# Antibody recognition of a Sulfolobaceae methyltransferase-domain protein

The target was a SAM-dependent MTase RsmB/NOP-type domain-containing protein from Sulfolobaceae, possibly represented here by a single domain. Its binding site lay across β-strands and the neighbouring loops and helices. The binder was an antibody Fv, with its heavy chain (HC) and light chain (LC) each numbered sequentially. All structures and outcomes were computed rather than measured, and real binding may differ.

Target sequence: MYNHKFLRLPCSAKLVYKILEIKQSATFQEIKSETGLPDRTIREAIKKLKEEGLIKTGICLDDTRSRVYIISECLKIE

Starting design: VH: QVQLKESGPGLVAPSQSLSITCTVSGFSLTRNFVHWVRQPPGKGLEWLGVILNDGLTLYNSALMSRLSINRDNSKSQVFLKLNSLQTDDTAIYYCARAQGLNRDYFDYWGQGTLVTVSA VL: DIQMTQSPASLSASVGETVTITCRASENVQNDLAWYQHKQGKSPQLLVYNANNLYEGVPSRFSGSGSGTQFSLKINSLQPEDFGSYYCQHYKSYPFTFGGGTKLEIK

Computed backbone of the complex, before any changes:
């Protein structure tokens, strides 16, 4: 069960948030693979999630220096 | 009770590698984040990097090529390695805990360990 | 990376005075900002988190304010034990960064 902040998110942001809730962190490509959303839609969802303080960003020292998105707030009501 | 304690080599020669161990108690490394911070003599605090609860590591941009963080969850230990030491790597090194999930501030710190890099 | 500009770099004040330390972020960090006190020979200690929340056990003469890019730490009725260095730090995104610090000296 999710609080009011989650329920107000656009549908694409809800989906991206759910993927990150499960994975804890993910790259853009992992989010794309899991959601099937167009790139622009994912970028808009990420922007909204960052504005709401629900995720943080970082750069991972992997082969590609991929940008990583990390869940930063739990919206689930226990 | 939450505790962190750093153990390091004290004195290290330039061009060598620095290894510091942070031993933690009172919390799980799989539910918390451990950050590394240093303070060179006469200077401010500098964030070095973090290991998250899922094992992802993220680093200070200026040190990324020389720095690595690892852990051993069964021993409750986090390890900092800094390669290719220079004299300006002389500092007190701290580990600190964050709970994560909107609690990314550092609520508990180790006592710190001085590492001197000198020829 | 987000840069934190802290001022003043040093500050002298008398016991009983009120002092204010400021911190500016190069980008919007919302409320993801903490203040730490660091006394010589000790570990840093958390004072304020989420910009304006006083950490457990910190005296009420300390307060944080601000959001976005402008932040302040205020110490009312300065006590002798308040001397030391103060640092702001953002945790909006990785990497985290500290301000340059403010050294508070008692006159």
């Amino acid at each position: 069960m999710y609080n009011h902040k989650f329920l107000r998110l656009p549908c694409s942001a809800k989906l991206v948030y759910k993927i990150l809730e499960i994975k804890q962190s993910a790259t853009f490509q992992e989010i794309k693979s899991e959601t099937g959303l167009p790139d622009r839609t994912i970028r808009e969802a990420i922007k909204k999630l960052k504005e709401e303080g629900l995720i943080k960003t970082g750069i991972c020292l992997d082969d590609t220096r991929s940008r990583v998105y990390i869940i930063s707030e739990c919206l689930k009501i226990e | 009770q939450v505790q962190l304690k750093e153990s390091g080599p004290g004195l290290v020669a330039p061009s060598q590698s620095l290894s510091i161990t942070c031993t933690v108690s009172g919390f799980s490394l799989t539910r918390n984040f451990v950050h590394w911070v240093r303070q060179p003599p006469g200077k401010g605090l500098e964030w070095l990097g973090v290991i998250l609860n899922d094992g992802l590591t993220l680093y200070n941009s200026a040190l990324m090529s020389r720095l690595s963080i690892n852990r051993d969850n069964s021993k409750s230990q986090v390890f900092l390695k800094l390669n290719s030491l220079q004299t300006d790597d002389t500092a007190i090194y701290y580990c600190a805990r964050a709970q994560g999930l909107n609690r990314d501030y550092f609520d508990y710190w180790g006592q710190g360990t001085l590492v001197t890099v000198s020829a | 990376d987000i840069q934190m500009t802290q001022s003043p770099a040093s500050l002298s004040a008398s016991v009983g005075e009120t002092v204010t330390i400021t911190c500016r972020a190069s980008e919007n960090v919302q409320n993801d900002l903490a203040w730490y006190q660091h006394k010589q020979g000790k570990s840093p200690q958390l004072l304020v988190y989420n910009a304006n929340n006083l950490y457990e056990g910190v005296p009420s003469r300390f307060s944080g304010s601000g959001s976005g890019t402008q932040f302040s730490l205020k110490i009312n009725s300065l006590q002798p034990e308040d001397f030391g260095s103060y640092y702001c730090q953002h945790y909006k995104s990785y990497p985290f960064t500290f301000g340059g610090g403010t050294k508070l000296e008692i006159k």

Initially, HC Leu52, HC Leu56 and LC Tyr94 surrounded target Ile70, while HC Asp104 formed a salt bridge with target Lys56. To either side, HC Asp54 reached target Ser25 and LC Gln30 reached target Glu51. Each variant was built on, and compared with, the best design so far, termed the baseline.

## The central strands and adjoining loop

Judged against the baseline, HC L58F with LC S93K conferred greatly diminished predicted binding. HC Leu58 had lightly touched target Gly58 to Cys60 and Ile70, and LC Ser93 had grazed target Lys56 and Thr57. The variant could not be placed reliably, so crowding by the ring and repulsion between lysines remained conjectures.

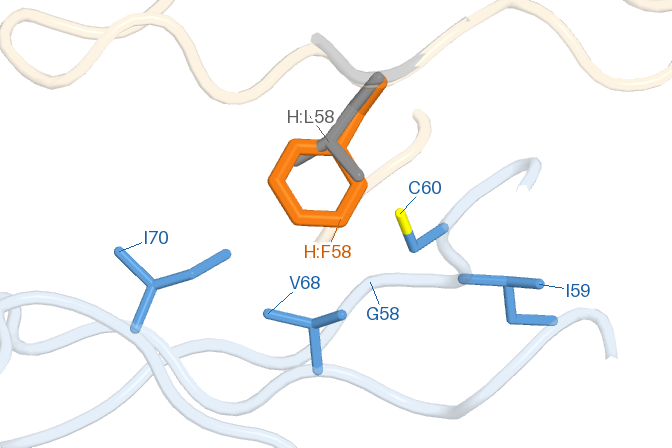
HC L58F overlaid on the earlier pose near target Gly58, Ile59 and Ile70, with the old side chain gray, the new one orange and target residues blue. Only one of the repeated predictions is pictured each time, with dashes for its possible hydrogen bonds; the discussion ignores those that don't recur across predictions.

On this prediction, HC N102E with LC S93R made binding much weaker. HC Asn102 had shared a backbone hydrogen bond with target Ser72, but the variant had no dependable binding geometry. Either mutation may have brought like charges together, the glutamate near target Glu73 or the arginine near target Lys56.

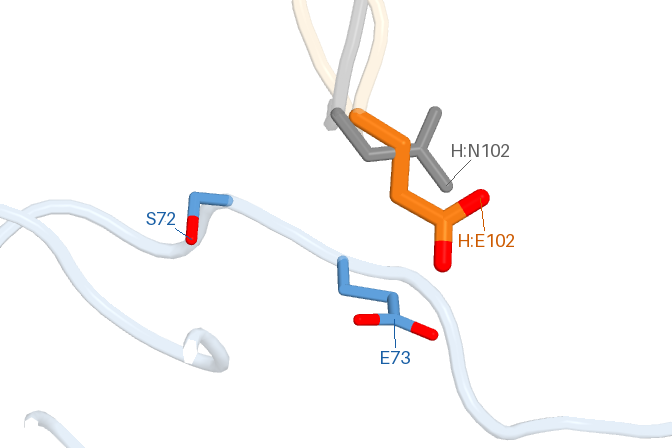
HC N102E overlaid on the earlier pose beside target Ser72 and Glu73.

Modelling placed LC Y91L with LC Y94I far below the baseline. The tyrosine backbones had bonded to target Lys56 and Thr57, respectively, and LC Tyr94 had rested against target Lys56 and Ile70. No convincing complex emerged, perhaps because removing both rings altered the shape of CDR-L3.

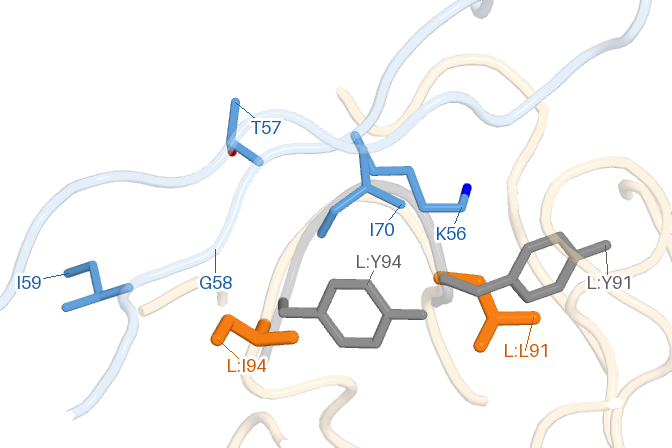
LC Y91L and Y94I overlaid on the earlier pose near target Lys56, Thr57 and Ile70.

## The target's Gln24 loop and Lys56 strand

HC D54N was likely an improvement, and it became the baseline. Asparagine retained the aspartate's hydrogen bond to target Ser25 and added packing against target Gln24, while HC Asn102 gained contact with target Glu73. A neutral amide, able to both donate and accept hydrogen bonds, apparently suited this polar loop better than a carboxylate of similar size.

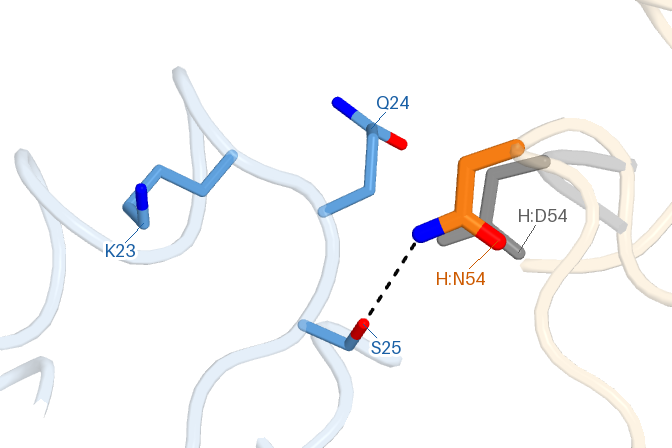
HC D54N beside target Lys23, Gln24 and Ser25.

Carrying LC K92Q, the binder was essentially unchanged in predicted binding, and the mutation was not retained. Both residues only brushed target Lys50 and Lys56, suggesting that this CDR-L3 side chain was too peripheral for its charge to matter much.

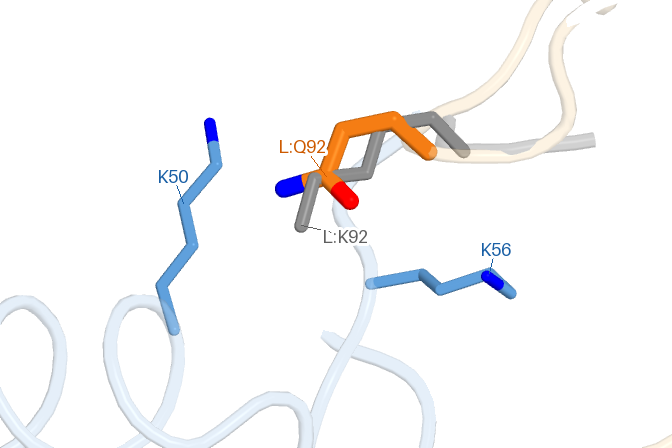
LC K92Q near target Lys50 and Lys56.

Relative to the baseline, HC N53G with LC Y91T conferred improved predicted binding, and both were kept. HC position 53 still only grazed target Gln24, and LC Thr91 preserved the backbone bond to target Lys56. The gains appeared at HC Asn54, which added hydrogen bonds to target Gln24 and the Lys23 backbone, although HC Leu56 and Asn102 lost their packing on target Ile70 and Glu73, respectively. Glycine may have let CDR-H2 settle against the loop, but its contribution was not isolated.

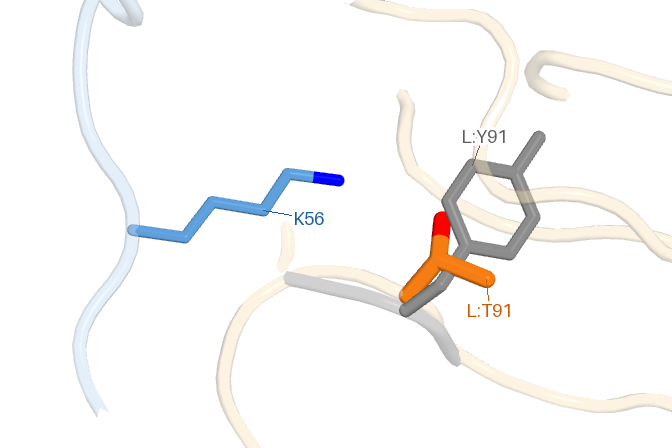
LC Y91T beside target Lys56.

In the prediction, LC Y94L made binding little different, so tyrosine stayed. Leucine kept the backbone bond with target Thr57 but lost the packing on target Ile70. Elsewhere, CDR-H3 lost contacts with target Ile71 to Glu73, while HC Thr30, Phe33 and Leu58 engaged target Gln24, Ile70 and Gly58, respectively. These changes may have offset one another.

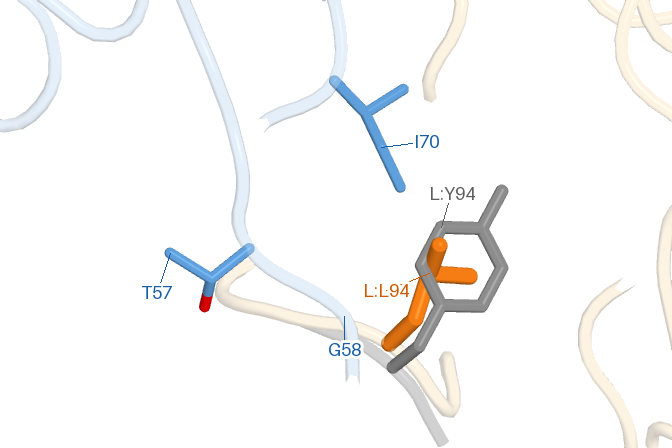
LC Y94L near target Thr57, Gly58 and Ile70.

## The surfaces facing CDR-H3 and CDR-L3

Modelling placed HC L101W with LC F96Y far below the baseline, and the pair was discarded. Leucine had packed against target Ile71 and Glu73, whereas tryptophan also covered Ser72 and Cys74. LC Tyr96 hydrogen-bonded to target Lys56, which phenylalanine had scarcely reached. These added contacts did not explain the decline.

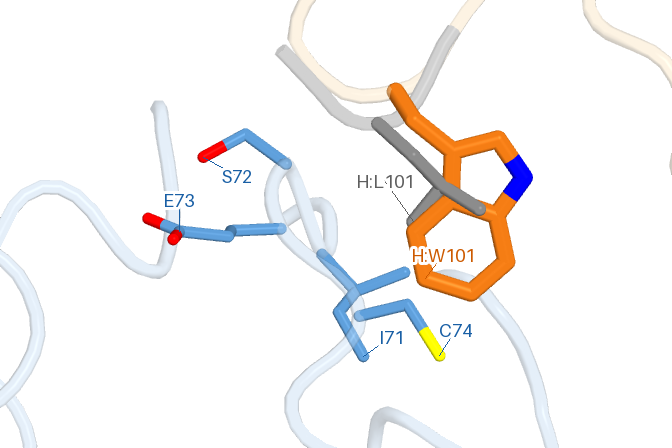
HC L101W alongside target Ile71, Ser72, Glu73 and Cys74.

HC Q99V with LC S93N was likely an improvement, and both entered the baseline. LC Asn93 formed a hydrogen bond to target Thr57, which the shorter serine had only skimmed. Neither residue at HC position 99 contacted the target consistently, yet CDR-H3 exchanged contacts with target Ile71 to Glu73 for a backbone bond between HC Leu101 and target Cys74. HC Thr30 and Phe33 also engaged target Gln24 and Ile70, respectively. The benefit could have come from the new amide, loop rearrangement or both.

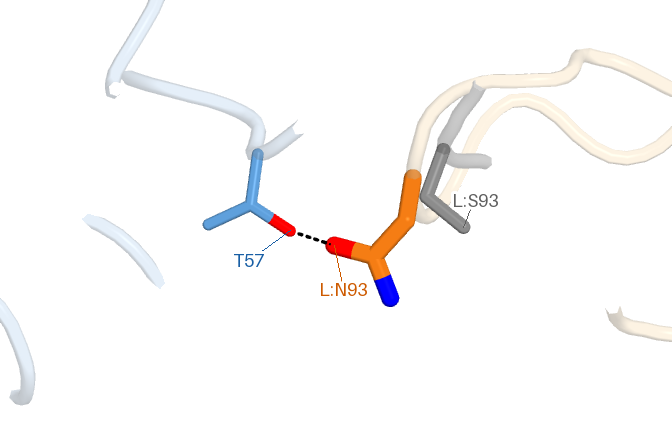
LC S93N beside target Thr57.

## CDR-H2 and the light-chain contacts

Carrying HC N54F and HC L58A, the binder was severely impaired in predicted binding and had no reliable placement. HC Asn54 had bonded to target Lys23, Gln24 and Ser25, a network that a nonpolar ring could not fully reproduce. Alanine also shortened a side chain bordering target Val68 and Ile70, so either mutation could have contributed.

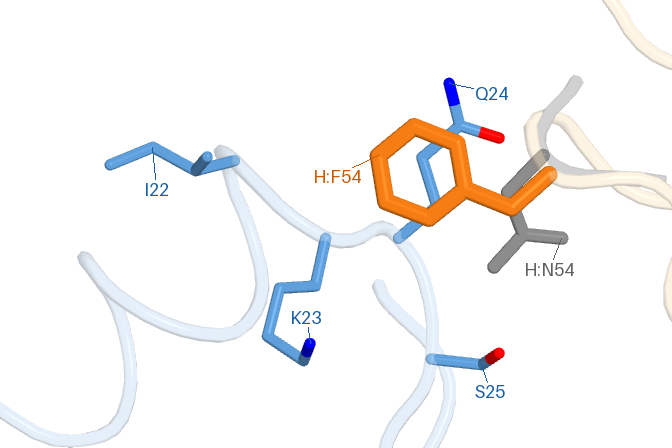
HC N54F overlaid on the earlier pose near target Ile22 to Ser25.

Judged against the baseline, HC N54S with LC Q30N conferred diminished predicted binding. Serine preserved the contacts with target Gln24 but lost the hydrogen bonds to Lys23 and Ser25. In CDR-L1, LC Asn30 lost the glutamine's bond to the target Glu51 backbone. Both replacements were polar but shorter, suggesting that reach mattered at one or both positions.

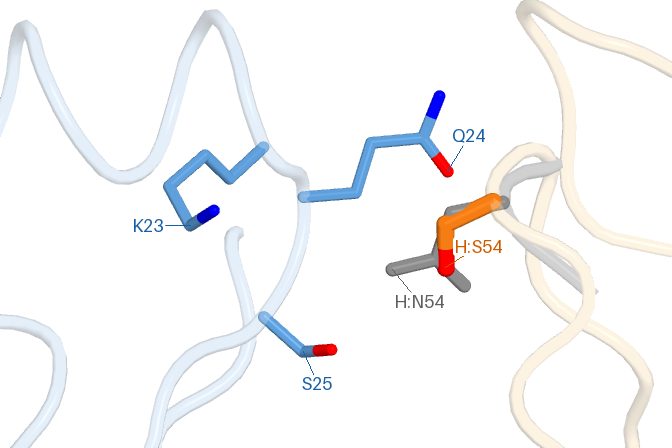
HC N54S beside target Lys23, Gln24 and Ser25.

On this prediction, HC Y59F with LC T91M left binding about the same, and neither was adopted. Packing on target Leu61 dwindled to a glancing contact with HC Phe59, while LC Met91 maintained the bond to target Lys56. That bond used the binder's backbone, which plausibly explained its survival with such different side chains.

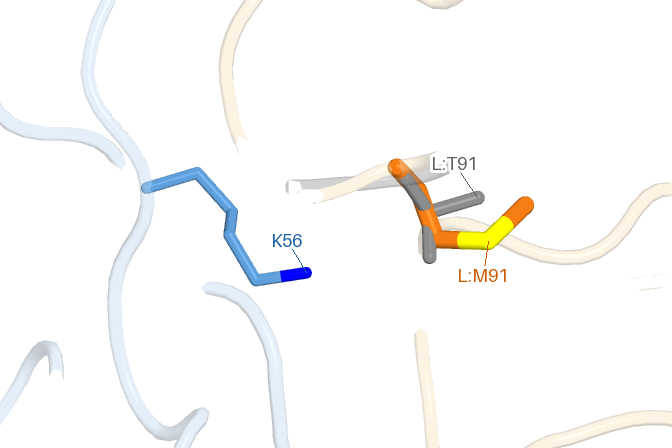
LC T91M beside target Lys56.

## Around target Cys74, Ile70 and Lys56

Modelling placed HC L101W with LC V29I above the baseline, and both were carried forward. Tryptophan kept the leucine's backbone bond with target Cys74, LC position 29 remained without stable target contact, and LC Asn93 lost its bond to target Thr57. The contacts therefore did not account for the gain. The earlier decline with this tryptophan may have reflected its partner, LC F96Y, or the different baseline.

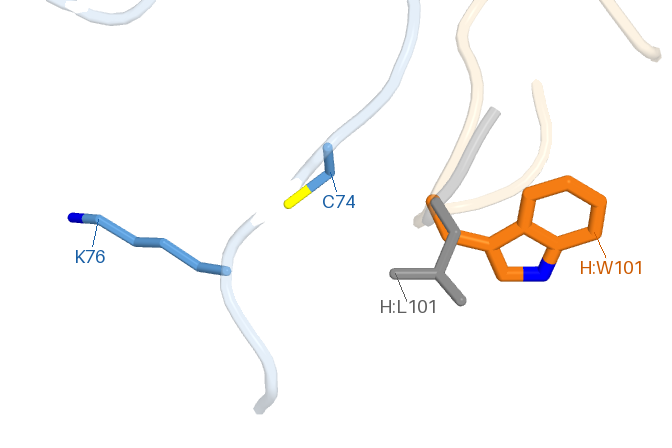
HC L101W near target Cys74 and Lys76.

HC F33R with HC L52G was likely a major setback. HC Phe33 in CDR-H1 had covered target Ile70 and Ile71, and HC Leu52 had also pressed against Ile70. No trustworthy complex was obtained. Introducing a charge while deleting a neighbouring aliphatic side chain probably dismantled this hydrophobic cluster.

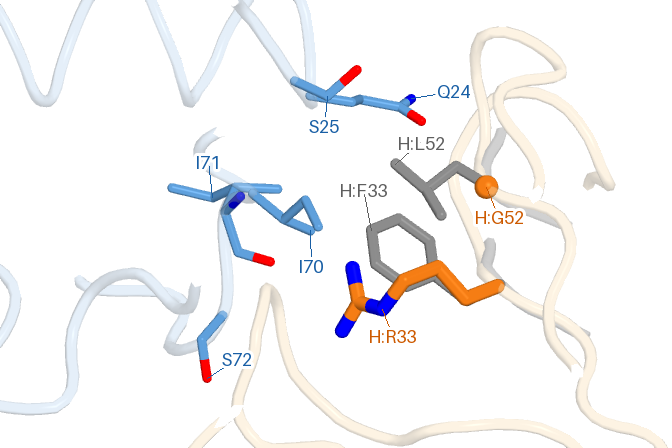
HC F33R and L52G overlaid on the earlier pose near target Ser25, Ile70 and Ile71.

Carrying HC L58I and LC T91E, the binder was greatly impaired in predicted binding. Isoleucine packed against target Ile70, as leucine by then did, and glutamate retained the backbone bond to target Lys56 while adding packing and a salt bridge. The contacts offered no explanation, although β-branching or a second carboxylate near HC Asp104 might have carried a cost.

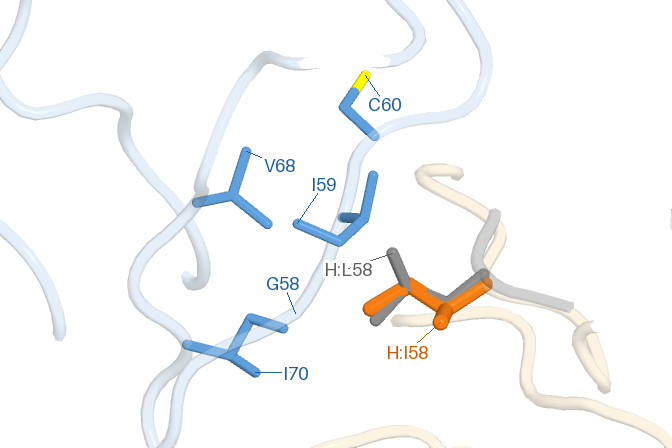
HC L58I near target Gly58 to Cys60, Val68 and Ile70.

Relative to the baseline, HC L52F with HC G53A conferred sharply diminished predicted binding. Phenylalanine kept contact with target Ile70 and extended to Ser25, while alanine replaced the glycine's backbone bond to target Gln24 with packing. HC Thr30 and Asn54 also lost their backbone bonds to that glutamine; HC Arg103 gained a hydrogen bond to it but ceased packing on target Ile71. The added bulk seemingly disturbed a close fit around the target loop.

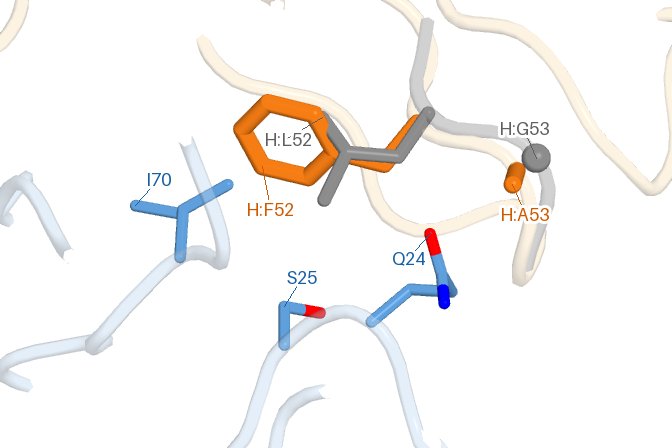
HC L52F and G53A beside target Gln24, Ser25 and Ile70.

In the prediction, HC Y59G with HC D104V made binding much weaker. Valine still packed against target Lys56 but lost the aspartate's salt bridge to it and hydrogen bond to target Ser72. HC Gly59 grazed target Ile59 and Leu61, where tyrosine no longer had a persistent contact. HC Thr57 and Met64 gained contacts in that region, but backbone bonds to target Gln24 and Cys74 disappeared. Lost charge pairing, a more flexible CDR-H2 or both may have shifted the binder.

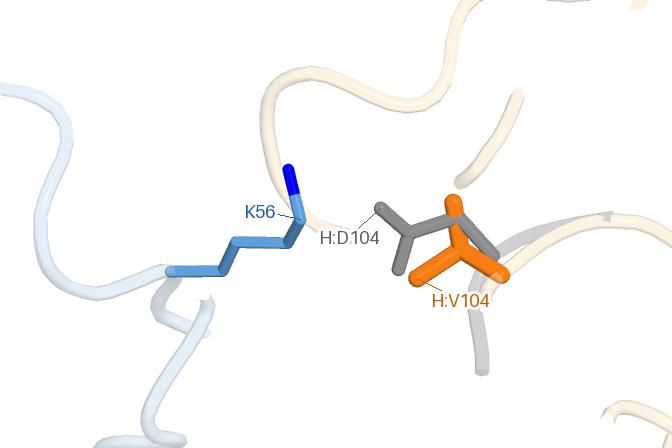
HC D104V beside target Lys56, with the old binder overlaid on the new pose.

## The interface as a whole

The best design combined HC N53G, D54N, Q99V and L101W with LC V29I, Y91T and S93N, and was predicted to bind far better than the starting antibody.

Final design: VH: QVQLKESGPGLVAPSQSLSITCTVSGFSLTRNFVHWVRQPPGKGLEWLGVILGNGLTLYNSALMSRLSINRDNSKSQVFLKLNSLQTDDTAIYYCARAVGWNRDYFDYWGQGTLVTVSA VL: DIQMTQSPASLSASVGETVTITCRASENIQNDLAWYQHKQGKSPQLLVYNANNLYEGVPSRFSGSGSGTQFSLKINSLQPEDFGSYYCQHTKNYPFTFGGGTKLEIK

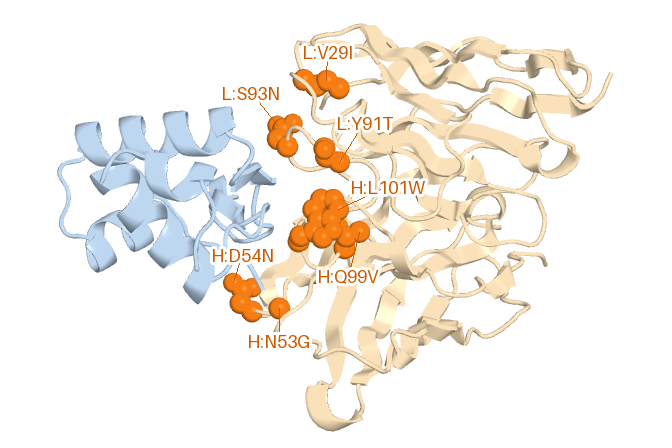
The final complex, with the target pale blue, the binder pale orange and side chains differing from the start as orange spheres.

The predictions favored a hydrophobic centre, with HC Phe33, Leu52 and Leu58 and LC Tyr94 around target Ile70, beside an acidic HC Asp104 paired with target Lys56. At the target's Gln24 loop, they favored a compact CDR-H2 bearing glycine at HC 53 and asparagine at HC 54, the latter being the only gain isolated by a single mutation.

Backbone hydrogen bonds secured much of the remainder, joining HC Trp101 and Arg103 to target Cys74 and Ser72, and LC Thr91 and Tyr94 to target Lys56 and Thr57. These two LC positions tolerated methionine and leucine, respectively, while glutamine at LC 30 supplied the reach to target Glu51.

The predictions disfavored variants that added bulk to CDR-H2, stripped the hydrophobic cluster, shortened the polar contacts, removed the HC 104 carboxylate or introduced charge at LC 91 or 93, although each warning rested on paired mutations. Additional contacts alone did not reliably improve predicted binding.